# Designing a nanobody against an Acidimicrobiaceae ATPase domain

An exposed β-strand lined with both charged and nonpolar side chains poses a mixed chemical problem: a binder has to meet backbone hydrogen-bonding groups and cover hydrophobic surface without leaving charges stranded away from water. The site here, on a histidine kinase/HSP90-like ATPase domain-containing protein from an Acidimicrobiaceae bacterium, combined such a strand with neighbouring strands and a helix. The binder was a 113-residue nanobody. All structures and changes in binding were computed, and none was measured experimentally.

Target sequence: MTQTEKIQLTLPAGAQYEEVAQTTIAHLAIRRGFTLKEVEDLRLIMAETTKLLLGSSEGNESLHLSYEVSKEELKLEAHLEEFEDNPLAERDLEHFKEVVGDLLDSFVIDNGNNHICLTKLRLDKET

Starting nanobody: QVQLVESGGGLVQPGRSLRLSCAASGYDIKYAEMAWYRQAPGKQRELVASINGKDRTNYADSVKGRFTISRDNGKNTVYLQMNSLKPEDTAVYYCNVRDIDYWGQGTQVTVSS

Residues are numbered sequentially along each chain, not by an antibody scheme, and belong to the nanobody unless marked as the target's. At the start, all three binding loops (CDR1, CDR2 and CDR3) met the target strand around D105 to V108. Each design was made from the best one so far, the parent sequence, and compared with it.

1. K54R changed a CDR2 lysine that hydrogen-bonded to the backbone of target D102 and D105 and rested against the latter. Predicted binding was essentially unchanged, so the parent sequence stayed. Arginine added a bond to the target's L104 backbone and a salt bridge with its D105, but came near target K120, where repulsion may have cancelled the gains.

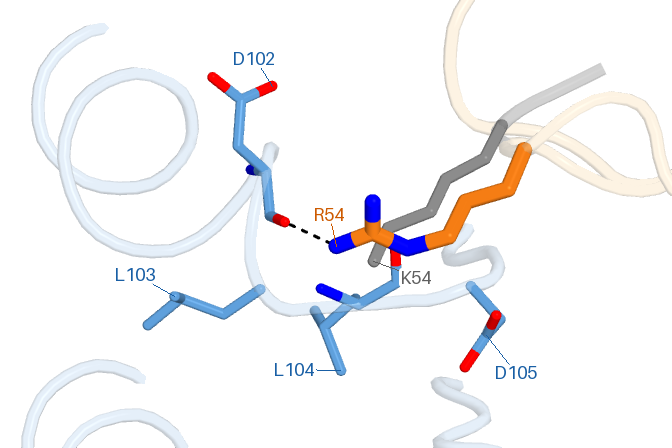
K54R beside target D102, L104 and D105, with the old side chain gray, the new one orange and target residues blue. Only one of the repeated predictions is pictured each time, with dashes for its possible hydrogen bonds; a bond that most other predictions lack is treated as absent in the text.

2. Y27H+G53R replaced a CDR1 tyrosine lying against target V108 and a CDR2 glycine whose backbone paired with that of target D105. The modelled interaction got weaker, and the pair was dropped. The nanobody could not be placed reliably. A long side chain at 53 may have crowded the backbone pairing, though either change could have been responsible.

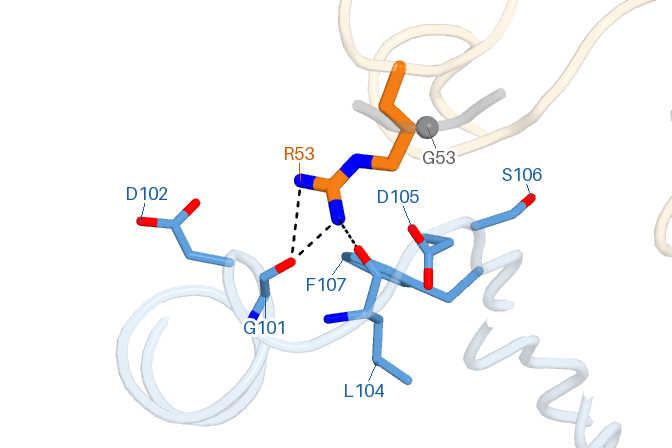
G53R near target D105, S106 and F107.

3. D28S+Y31F altered CDR1, where D28 grazed target K97, and Y31 lay against target K97 and F107 with a backbone bond to the latter. This was a poorer predicted binder and was set aside. F31 kept the tyrosine's contacts and K54 gained a salt bridge with target D105, but S28 had no lasting partner. Losing either the negative charge near the target lysine or the tyrosine hydroxyl could have been the cost.

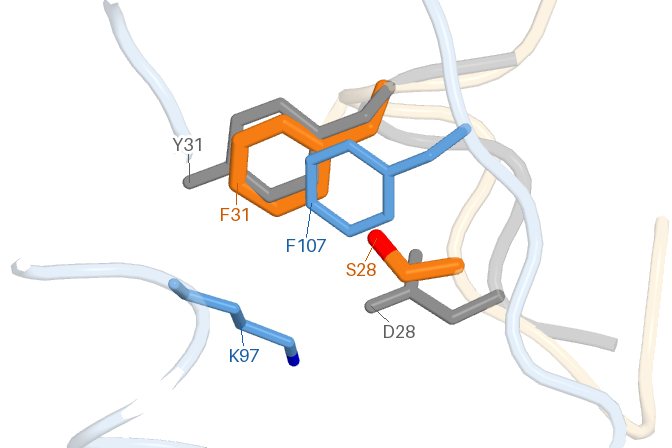
D28S+Y31F with target K97 and F107.

4. I100Q changed a CDR3 isoleucine seated on target V108 and C117. Predicted binding was reduced, and isoleucine stayed. Glutamine reached only the valine, suggesting that a polar amide covered this nonpolar patch less well.

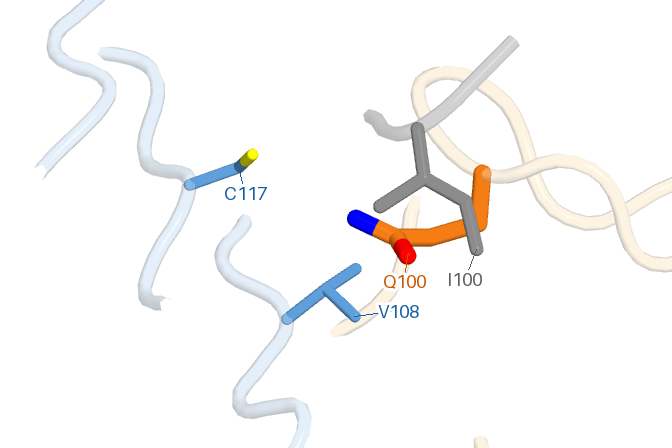
I100Q with target V108 and C117.

5. G53Y+R98L replaced the glycine paired with target D105 and a CDR3 arginine that formed a salt bridge with target E73 while sitting near the positive target K75. The modelled interaction got far weaker, and neither change was kept. No dependable binding arrangement emerged. A ring crowding the strand and a lost salt bridge were both plausible causes.

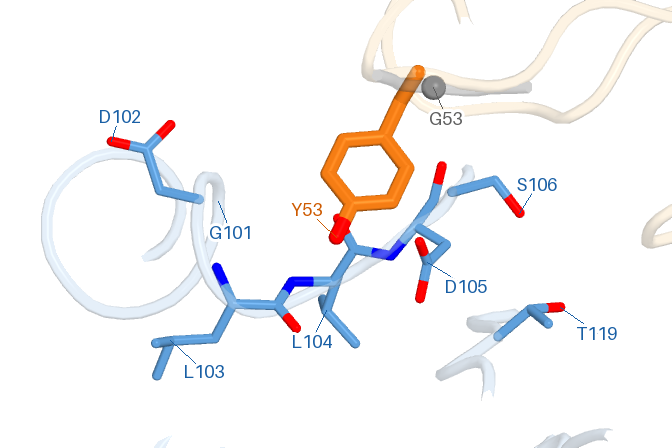
G53Y laid onto the parent sequence's pose, near target L104, D105 and S106.

6. A32V enlarged a CDR1 alanine in light contact with target S106, F107 and V108. Predicted binding stayed about the same, and alanine was retained. Valine settled against target V108, but apparently covered too little extra surface to matter.

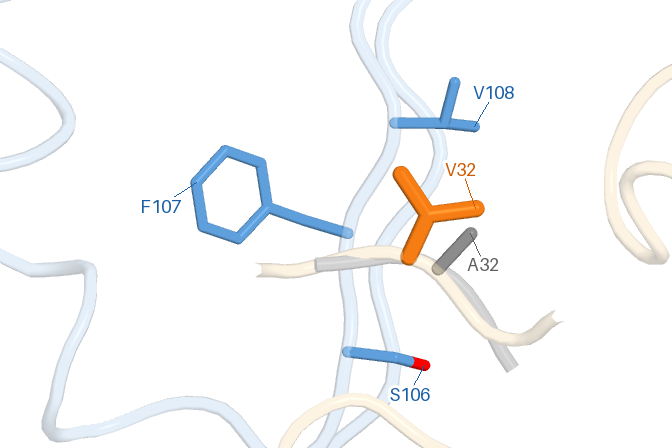
A32V with target S106, F107 and V108.

7. Y27H+E33T changed the tyrosine on target V108 and a CDR1 glutamate that brushed target S106. The result was a poorer predicted binder, so the parent sequence stood. H27 still met target V108 and T33 hydrogen-bonded to target S106, leaving the loss unexplained by contacts. Histidine's polarity or the removal of a negative charge may have contributed.

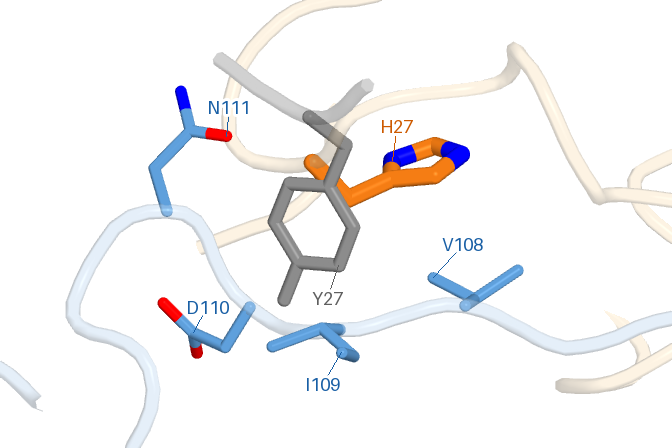
Y27H beside target V108, I109 and D110.

8. G53H+R98Q put polar side chains in place of the glycine bonded to target D105 and the arginine bridged to target E73. Predicted binding was greatly reduced, and the design was discarded. Its position on the target was too uncertain to read contacts from. Histidine may have obstructed the backbone approach, while neutral glutamine could not supply a salt bridge.

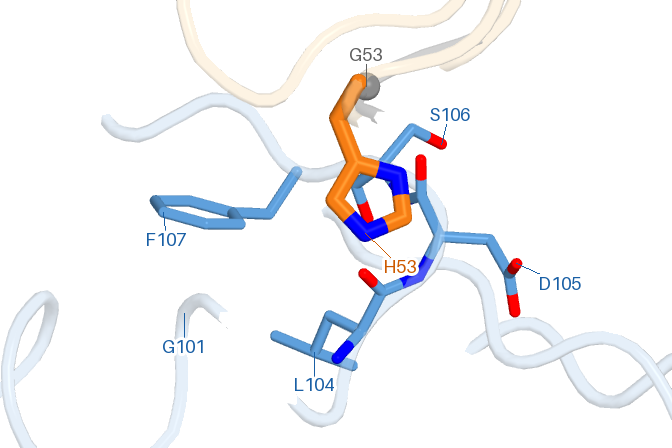
G53H laid onto the parent sequence's pose, near target D105, S106 and F107.

9. G53H+R98L changed the same partners of target D105 and E73, with leucine at 98. The modelled interaction again got far weaker, and the parent sequence remained. There was no reliable placement. Similar results with polar and nonpolar residues at 98 fitted crowding at 53, but both designs also removed the arginine's charge.

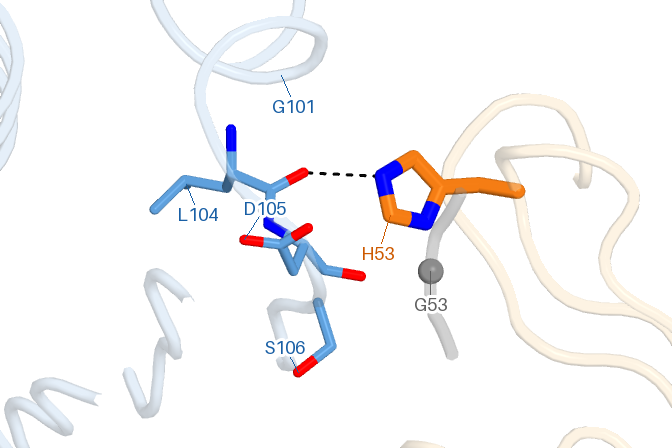
G53H with target G101, L104, D105 and S106.

10. Y27L exchanged the aromatic ring on target V108 for a smaller, branched hydrocarbon. Predicted binding improved, and this design became the parent sequence. Leucine touched the same valine, so no new partner explained the gain. Its compact, nonpolar shape may simply have fitted better.

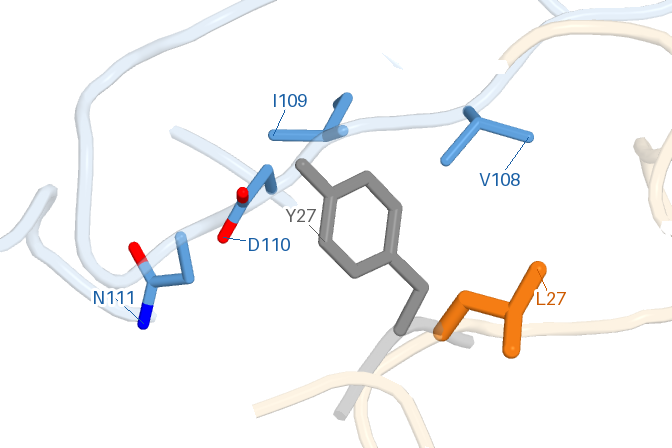
Y27L beside target V108, I109 and D110.

11. N52H changed a CDR2 asparagine that only skimmed target D105 and L121. The modelled interaction got weaker, so asparagine stayed. Histidine touched both just as lightly, but K54 no longer rested against target D105, and R98 was no longer near target K75. The ring may have nudged CDR2 out of its close fit.

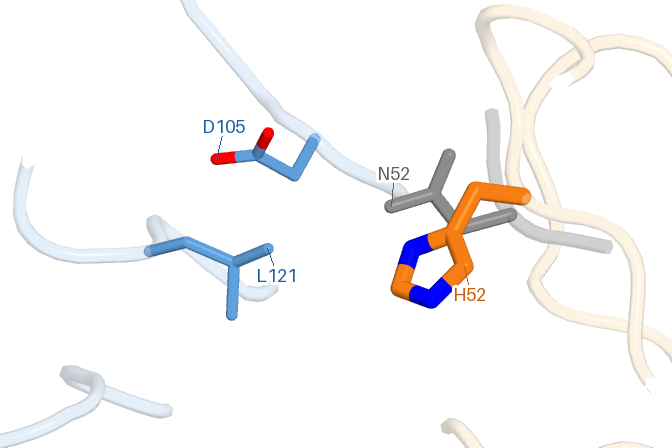
N52H with target D105 and L121.

12. G53Y+I100W put large aromatics in place of the glycine paired with target D105 and the isoleucine on target V108 and C117. This was a far poorer predicted binder and was not kept. Its binding geometry was unresolved. Either ring might have been too bulky, although the result echoed the earlier designs lacking G53.

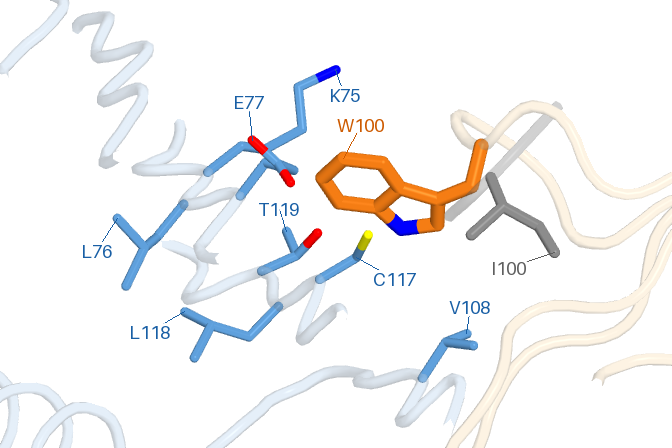
I100W among target K75, V108, C117 and T119.

13. Y31R replaced the tyrosine that lay against target K97 and F107 and shared a backbone bond with the latter. The modelled interaction got stronger, and the change joined Y27L in the parent sequence. Arginine kept both contacts with target F107 and hydrogen-bonded to the backbone of target G101 and L104. Its long side chain, tipped with hydrogen-bond donors, probably suited the carbonyl oxygens between helix and strand. Elsewhere, L27 reached target D110, and the backbones of A32 and G53 gained bonds to target F107 and S106 respectively. D99 lost its bond to that serine, and R98 no longer sat near target K75.

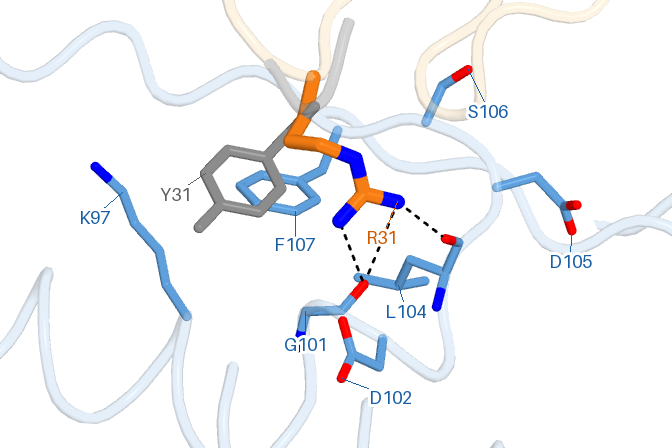
Y31R with target K97, G101, L104 and F107.

14. N52K put a positive charge where asparagine now lightly touched target D105, S106 and L121. Predicted binding fell sharply, and the change was dropped. No trustworthy pose remained to explain why. Together with N52H, it suggested little room for larger side chains, even with a target aspartate nearby.

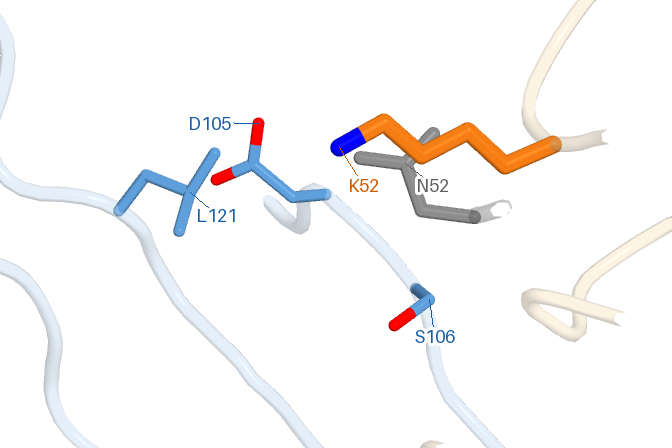
N52K with target D105, S106 and L121.

15. D28L removed an aspartate that by now formed a salt bridge with target K97. The design was a much poorer predicted binder, so D28 stayed. The leucine's contacts could not be established, but a hydrocarbon cannot pair with a lysine's charge. That was the likely cost, consistent with the earlier design containing D28S.

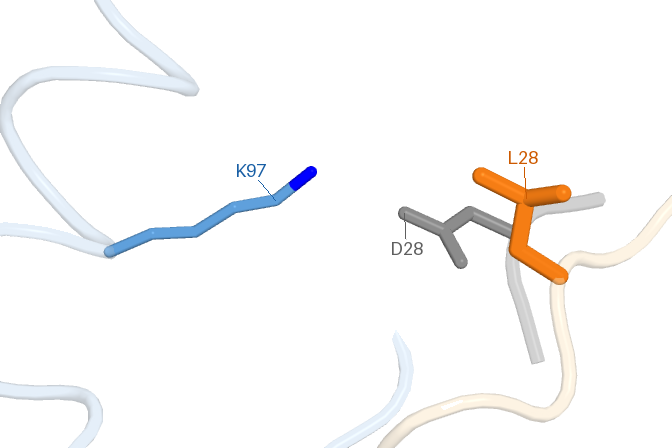
D28L with target K97.

16. R98I+I100L changed an arginine that no longer had a consistent target partner and the isoleucine on target V108 and C117. Predicted binding improved, and both changes were carried forward. I98 also had no regular contact, while L100 kept both partners and reached target D110. Leucine's different branching may have covered the patch better, or I98 may have helped shape the loop; neither change was tested alone.

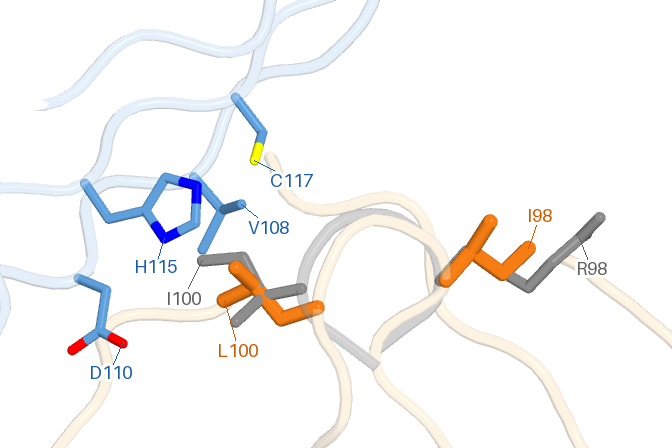
R98I+I100L with target V108, D110, H115 and C117.

The best design carried Y27L+Y31R+R98I+I100L and was a far better predicted binder than the starting nanobody, with a confidently modelled interface.

Final nanobody: QVQLVESGGGLVQPGRSLRLSCAASGLDIKRAEMAWYRQAPGKQRELVASINGKDRTNYADSVKGRFTISRDNGKNTVYLQMNSLKPEDTAVYYCNVIDLDYWGQGTQVTVSS

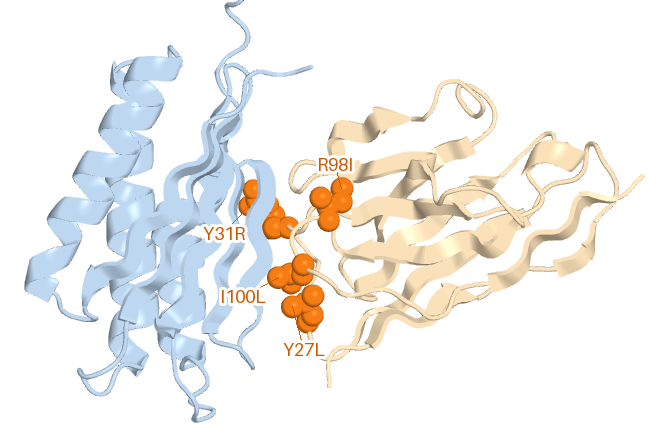
The final complex, with the target pale blue, the nanobody pale orange and side chains that differ from the start as orange spheres.

The predictions favored a binder that pairs its backbone with the target strand, through positions 31 and 32 at target F107 and positions 53 and 54 at target D105. They favored arginine at 31 to reach the target's G101 and L104 backbone, an acid at 28 facing target K97, and medium-sized aliphatic side chains at 27 and 100 over target V108, D110 and C117. Lysine and arginine served about equally at 54. In the final model, E33 and D99 also formed salt bridges with target K75, and Y102 hydrogen-bonded to target D110 and N113, though none was tested individually.

The predictions disfavored a polar amide at 100, larger residues at 52 and loss of the charge at 28. They also argued for keeping glycine at 53: every design that replaced it fared worse, although each carried a second change.